Nanobody variants against acylphosphatase

The target is acylphosphatase, a small enzyme that hydrolyzes acyl phosphates. The site spans a helix, a neighboring strand and the loop between them.

Target sequence: MTRRVRALVSGDVQGVGYRWFVRGRAQERGLGGSATNLADGRVEVVLEGPDDDVLAVLRGLTGPDAAGRPTGADVVDEDPQSESGFRTG

Starting nanobody (VHH): QVQLQESGGGLVQAGGSLRLSCAVSGITFSSYALYWYRQAPGKQRELVAIITEVGNPIYADSAKGRFTISRDNTKNTVYLQMDNLKPEDTAVYYCNADRGSDRYWGQGTQVTVSS

Computed backbone of the complex, before any changes:
Amino acid sequence: MTRRVRALVSGDVQGVGYRWFVRGRAQERGLGGSATNLADGRVEVVLEGPDDDVLAVLRGLTGPDAAGRPTGADVVDEDPQSESGFRTG
Amino acid sequence: QVQLQESGGGLVQAGGSLRLSCAVSGITFSSYALYWYRQAPGKQRELVAIITEVGNPIYADSAKGRFTISRDNTKNTVYLQMDNLKPEDTAVYYCNADRGSDRYWGQGTQVTVSS
Repeated sequence: MTRRVRALVSGDVQGVGYRWFVRGRAQERGLGGSATNLADGRVEVVLEGPDDDVLAVLRGLTGPDAAGRPTGADVVDEDPQSESGFRTG
Repeated sequence: QVQLQESGGGLVQAGGSLRLSCAVSGITFSSYALYWYRQAPGKQRELVAIITEVGNPIYADSAKGRFTISRDNTKNTVYLQMDNLKPEDTAVYYCNADRGSDRYWGQGTQVTVSS
């Protein structure tokens, strides 16, 4: 089952390699999506792909191996958009 | 033997609160991310919240502002504090422990919210 999520990640996550960390984990599982710095200091992460792979990357967004110092995230489900490839912005 | 045992479910009126607990044995608890899921009759199981190994929470939209996940590594227990409960929160709630290489599920606890 294909799942798409949008996560807003809080903490010290900009300018510390966080978006590249997310891209690496998403690419490892072949997920589509993006990681984008927001003006408020959070990183917006979109992940799309198989349910188990999306959940694996999602839990890692604030896990022990994450770049920077994430402190938490809020997540919403979205309708899949058939995205391929992972972009950073 | 790995065991995850949920408790704290029950019947509550809308607007009320419940605190779920999940006691875990048979693993190195601190090495696992802990999850709460729920499943209402006829619906797919959905994520409610995650608390990572370092204590950082991730909340699904349905839980934000009303539910709080926490963990106590000295008691090997994960909690879900549920406030301002609504009838649509009626479901079986499951805890789950996951470290990537292995994953374990509890048997679930019923939460019923009456209007």

All structures and binding outcomes here are computed, not measured. Numbering is sequential along each chain, not an antibody scheme.

The nanobody meets the site mainly through CDR2. Every mutation is in the nanobody, and each variant is built on and compared with the working design, the best so far.

I50T and T52I alter CDR2, where I50 rests against target R59, and T52 touches target T62 and G63 and hydrogen-bonds to the T62 backbone. In this variant, the predicted interaction is greatly weakened. No reliable bound arrangement emerges. Lost nonpolar surface at 50 or the lost hydroxyl at 52 could be responsible.

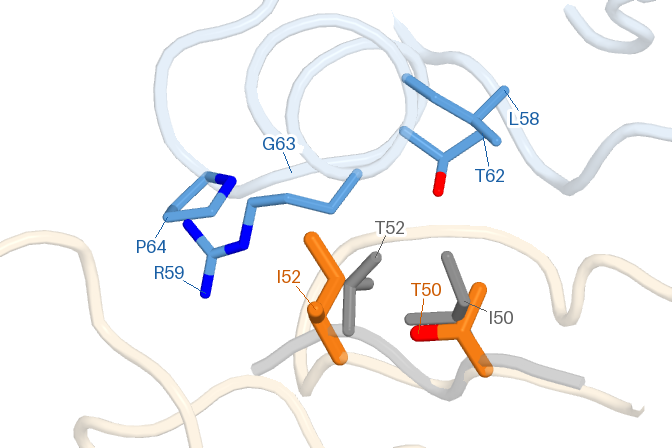
I50T and T52I overlaid on the earlier pose near target R59, T62 and G63, with old side chains gray, new ones orange and target residues blue. These views use one predicted model apiece and draw its polar contacts as dashes; the text counts only contacts that most of the models share.

V54G and N56S shorten two CDR2 residues. V54 touches target P64, while N56 contacts target T62 and T71 and hydrogen-bonds to the T62 and P70 backbones. Predicted affinity is sharply reduced, and the nanobody's placement becomes uncertain. Glycine may loosen the loop, and serine may not reach asparagine's partners.

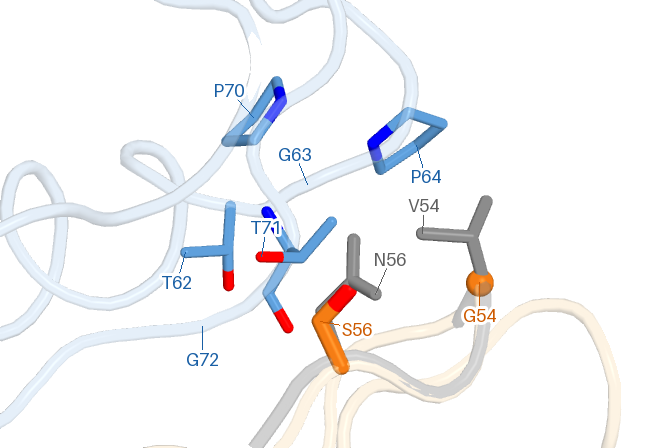
V54G and N56S overlaid on the earlier pose near target T62, P64 and P70.

N56I replaces that same hydrogen-bonding asparagine, and Y59L changes a CDR2 residue whose backbone pairs with target A73 and V75. We'd expect stronger binding, and this variant becomes the working design. I56 lies against target T62, P70 and T71 and hydrogen-bonds to T62 through its own backbone, while L59 keeps the strand pairing. Nonpolar packing at 56 may outweigh the lost side-chain bonds, though neither mutation can be credited alone.

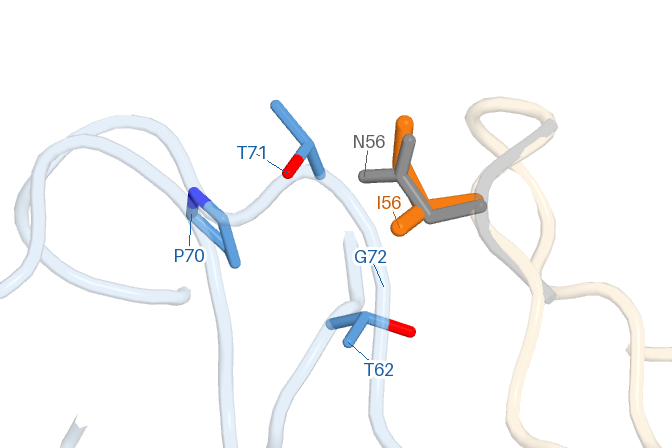
N56I beside target T62, P70 and T71.

D98V removes a CDR3 carboxylate that now only grazes target R59. The predicted effect on binding is unfavorable. Valine also grazes the arginine, and nanobody Y35 gains a hydrogen bond to it. A negative charge near R59 probably helps even without close contact.

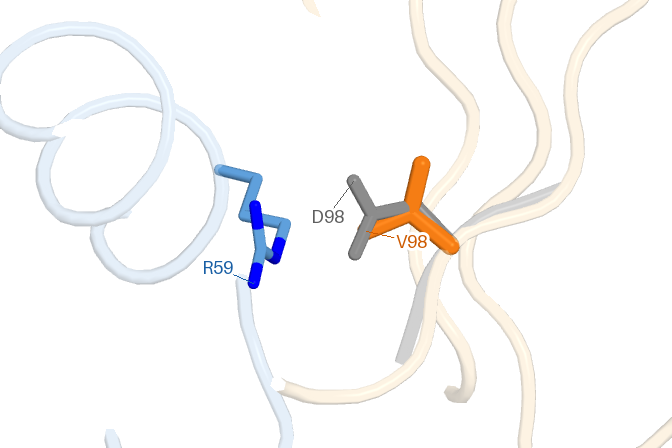
D98V beside target R59.

P57Y and I58E change the CDR2 stretch along the target strand. P57 pairs with the backbone of target A73, and I58 nestles among target L58, R59, T62, A73 and V75. Applied to the working design, the pair is predicted to strongly disfavor binding. The model finds no dependable complex. Burying glutamate in a largely nonpolar pocket is probably costly, and losing proline may add to that.

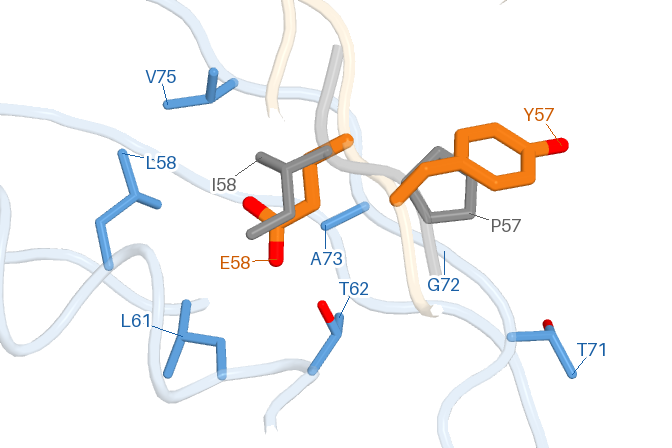
P57Y and I58E overlaid on the earlier pose near target L58, T62, A73 and V75.

I56H puts a polar ring where isoleucine meets target T62, P70 and T71. In this variant, the modeled interaction is much weaker. Histidine hydrogen-bonds to the P70 backbone and touches T71 but gives up T62, and nanobody I50 loses contact with target L58. The new bond apparently cannot repay the lost packing.

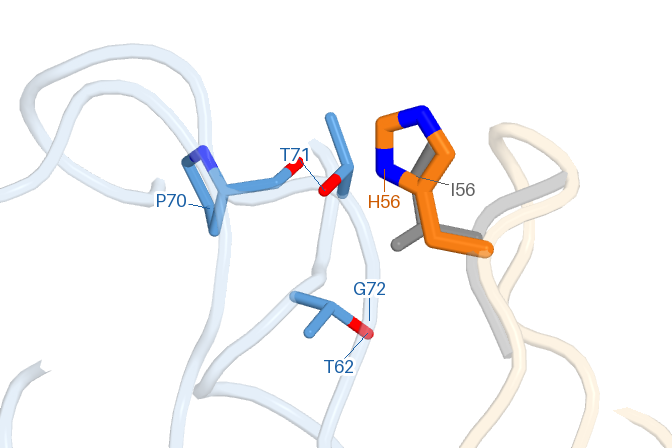
I56H beside target T62, P70 and T71.

V54I enlarges the side chain resting on target G63 and P64, and D98V again removes the charge near target R59. Predicted affinity is reduced. Both positions keep their contacts, so these do not explain the drop, although it fits the result for D98V alone.

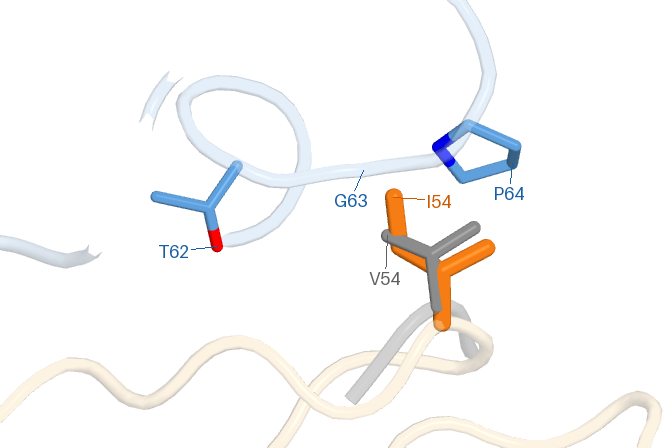
V54I, from the variant with D98V, beside target G63 and P64.

V54I by itself adds one carbon to the valine touching target G63 and P64. We'd expect binding on par with the working design, which stays as it is. Isoleucine touches the same residues, suggesting spare room with little to gain. This points to D98V as the liability in the previous pair.

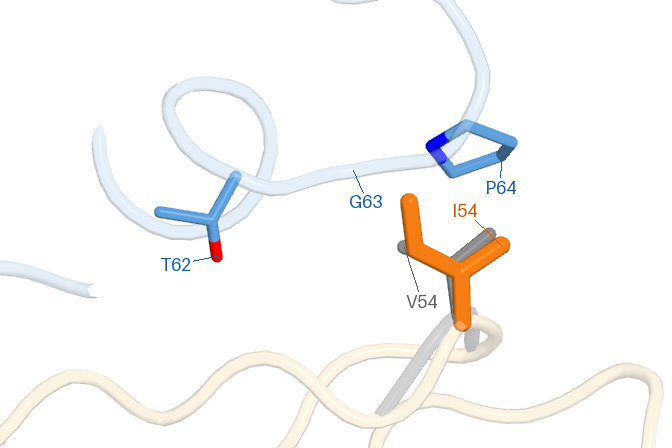
V54I beside target T62, G63 and P64.

Y35V shrinks a CDR1 residue lying against target R59, and I56L reshapes the one meeting target T62, P70 and T71. The computed call is strongly unfavorable. V35 makes no lasting contact, L56 loses P70 and the hydrogen bond to T62, and nanobody T52 loses target G63. Isoleucine's branching may suit this loop better, but the two effects are not separated.

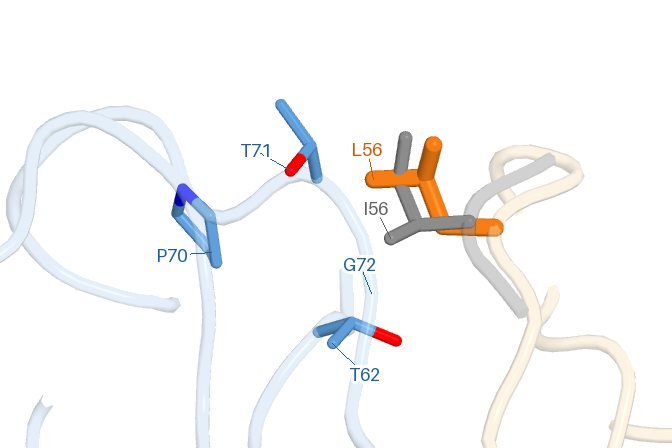
I56L beside target T62, P70 and T71.

A33V and Y35L both change CDR1, where A33 skims target R59 and Y35 leans on it. Together they are predicted to disfavor binding heavily. The nanobody cannot be placed reliably, leaving no contacts to explain why. Crowding by the larger residue at 33 is one possibility.

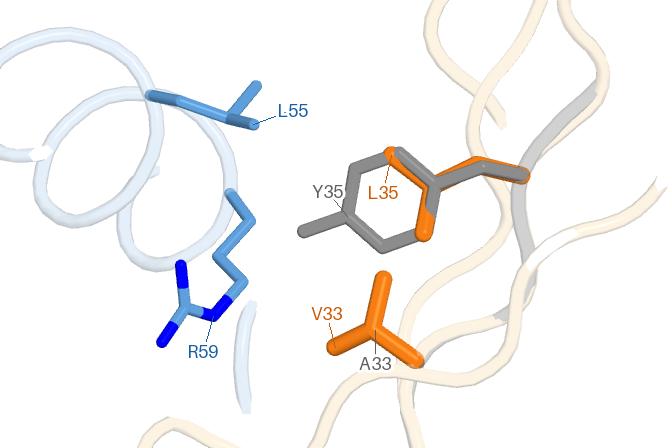
A33V and Y35L overlaid on the earlier pose near target L55 and R59.

T52H and I56T replace two residues that each touch and hydrogen-bond to target T62. In this variant, the predicted interaction is severely weakened. No trustworthy complex results. Histidine may be too bulky to reproduce the hydroxyl's bond at 52, and threonine offers less nonpolar surface at 56.

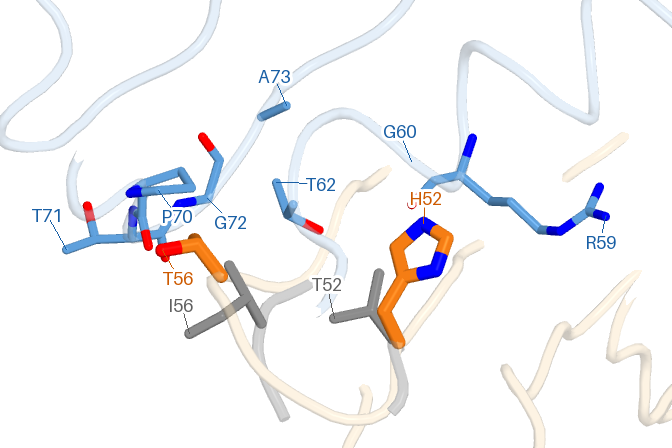
T52H and I56T overlaid on the earlier pose near target T62, P70 and T71.

I50D introduces an acid where isoleucine contacts target L58 and R59. Predicted affinity falls steeply, and the binding geometry is unresolved. Although an arginine is close by, this position probably needs to cover the leucine and the arginine's aliphatic stem, which a short, charged side chain does poorly.

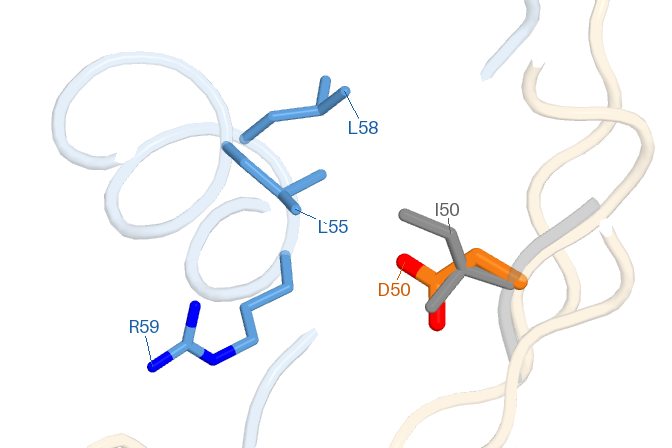
I50D overlaid on the earlier pose near target L55, L58 and R59.

T52Y enlarges the residue bonded to the backbone of target T62, and I58A trims the one seated among target L58, R59, T62, A73 and V75. We'd expect far weaker binding than the working design's. The model settles on no convincing placement. Tyrosine may crowd the target loop while alanine leaves the pocket empty.

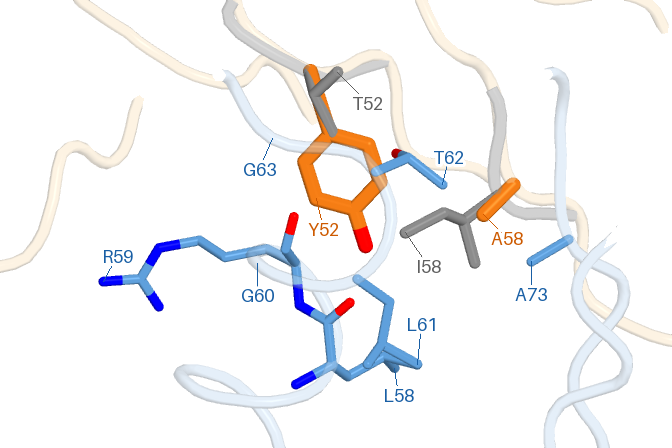
T52Y and I58A overlaid on the earlier pose near target L58, T62, G63 and A73.

P57L replaces the proline whose contact is a backbone hydrogen bond with target A73. The prediction is strongly unfavorable, with no well-defined complex. Leucine could in principle make the same bond, so the likelier loss is the ring's rigidity, which may hold CDR2 in shape for strand pairing.

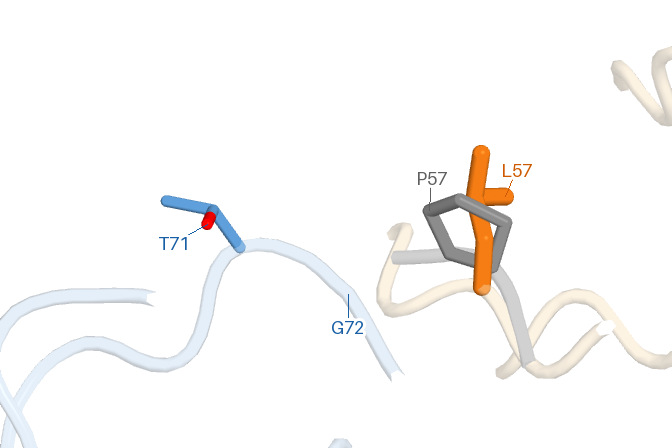
P57L overlaid on the earlier pose near target T71 and G72.

Y35L alone exchanges the CDR1 tyrosine against target R59 for a smaller aliphatic residue. It is predicted to favor binding and joins the working design. L35 only brushes target L55, while nanobody D98 now sits against target R59 and forms a salt bridge. Removing the ring may let those charges approach. The result also implicates A33V in the earlier CDR1 pair.

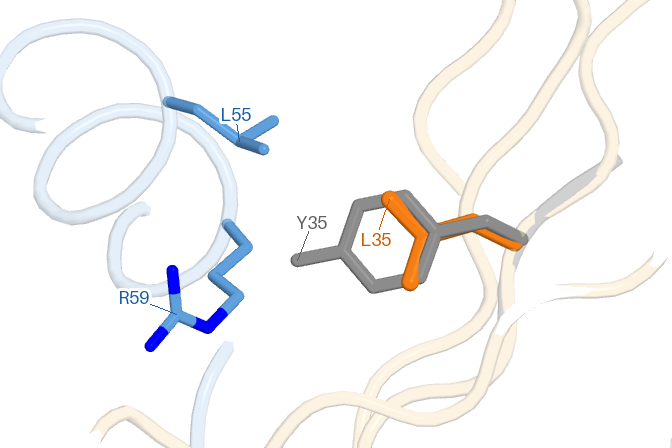
Y35L beside target L55 and R59.

I58L moves a methyl branch within the pocket of target L58, R59, T62, A73 and V75. In this variant, the modeled interaction is greatly weakened. The new leucine loses R59 but keeps the rest. So large a penalty for an isomer suggests that the pocket selects for shape as well as hydrophobicity.

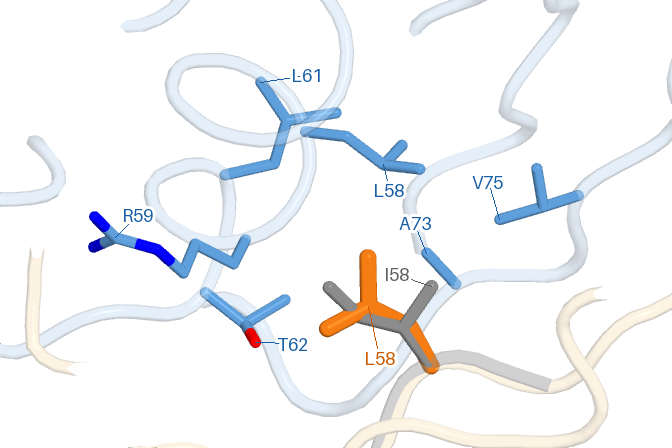
I58L among target L58, R59, T62, A73 and V75.

I58V shortens that same pocket residue, and L59W enlarges its neighbor, which pairs with the backbone of target A73 and V75. Predicted affinity is much reduced. V58 reaches only A73, whereas W59 retains the pairing. An underfilled pocket is the likelier cause, though tryptophan may contribute.

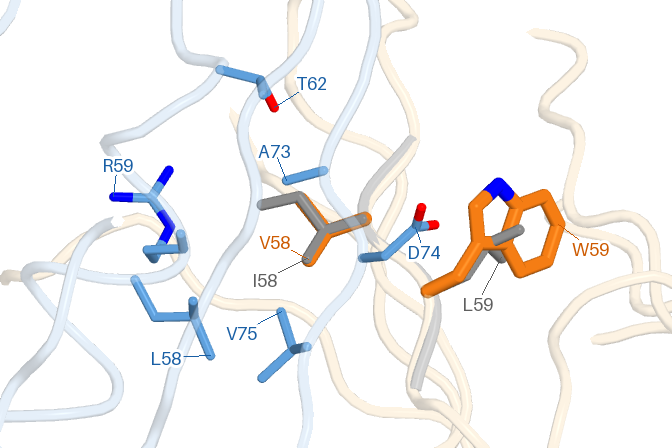
I58V and L59W beside target L58, A73, D74 and V75.

L59Y restores the original tyrosine opposite target A73 and V75, and S101G changes a CDR3 residue with no persistent target contact. The computed call is unfavorable. The strand pairing holds, G101 stays unengaged, and nanobody I56 regains a contact with target P70 that the working design now lacks. These contacts do not explain the decline, and either mutation could be responsible.

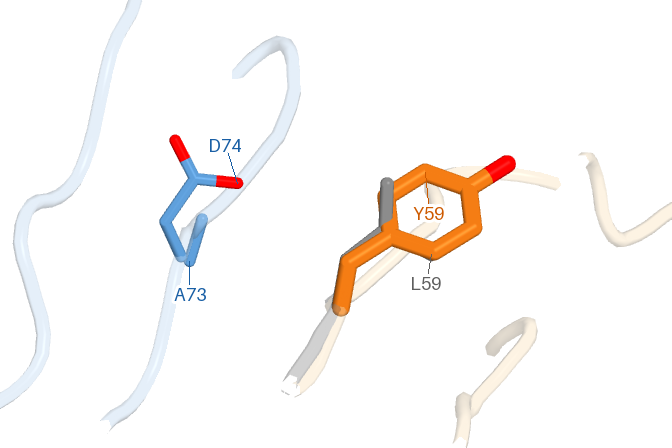
L59Y beside target A73 and D74.

I50Y puts a ring where isoleucine touches target L58 and R59, and D98Q neutralizes that arginine's salt-bridge partner. We'd expect binding to be far weaker. No credible bound structure appears. Tyrosine may be too large to fit against the helix, and glutamine cannot supply the charge.

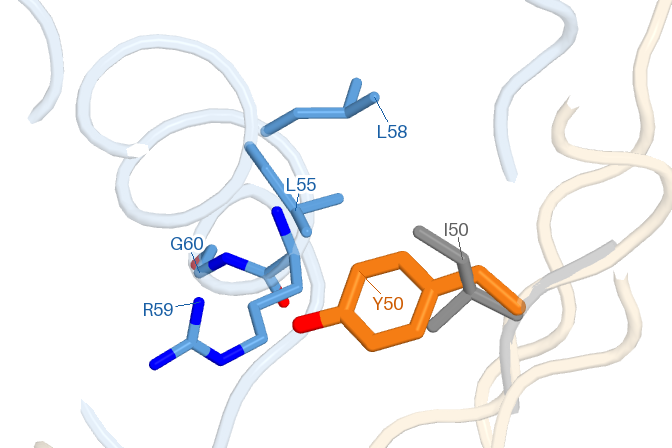
I50Y overlaid on the earlier pose near target L55, L58 and R59.

The best design overall carries Y35L, N56I and Y59L. Its interface is modeled with confidence, and its predicted binding is far better than that of the starting nanobody.

Final sequence: QVQLQESGGGLVQAGGSLRLSCAVSGITFSSYALLWYRQAPGKQRELVAIITEVGIPILADSAKGRFTISRDNTKNTVYLQMDNLKPEDTAVYYCNADRGSDRYWGQGTQVTVSS

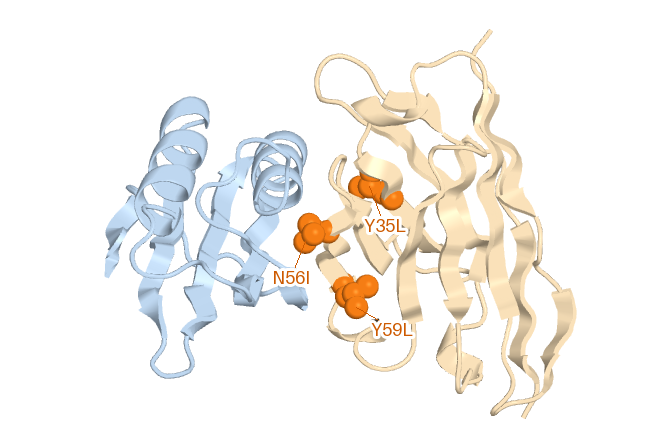
The final complex, with the target pale blue, the nanobody pale orange and the side chains from Y35L, N56I and Y59L as orange spheres.

The predictions favor a binder that pairs its backbone with the target strand and fills the space between strand and helix. Nanobody P57, L59 and D61 supply the backbone bonds to target A73 and V75, with proline preferred to leucine at 57. Isoleucine is favored at 58 in the central pocket, at 50 against target L58 and R59, and at 56 against target T62 and T71. Along the target loop, nanobody T52 provides a small hydrogen-bonding side chain, though it is only ever changed alongside other mutations, and position 54 accepts valine or isoleucine.

Around this core, the favored design has complementary charges: nanobody D98 with target R59, framework K64 with target D74, and CDR3 R103 with target D52. Only the first pair is probed by mutation. Leucine is preferred to tyrosine at nanobody position 35, perhaps because it leaves room for that salt bridge.

The predictions argue against reshaping or shrinking nanobody I58, placing an acid at 50 or histidine at 56, enlarging A33, and removing the charge at 98. A nearby opposite charge or an extra hydrogen bond appears to be a poor trade for close nonpolar packing at this site.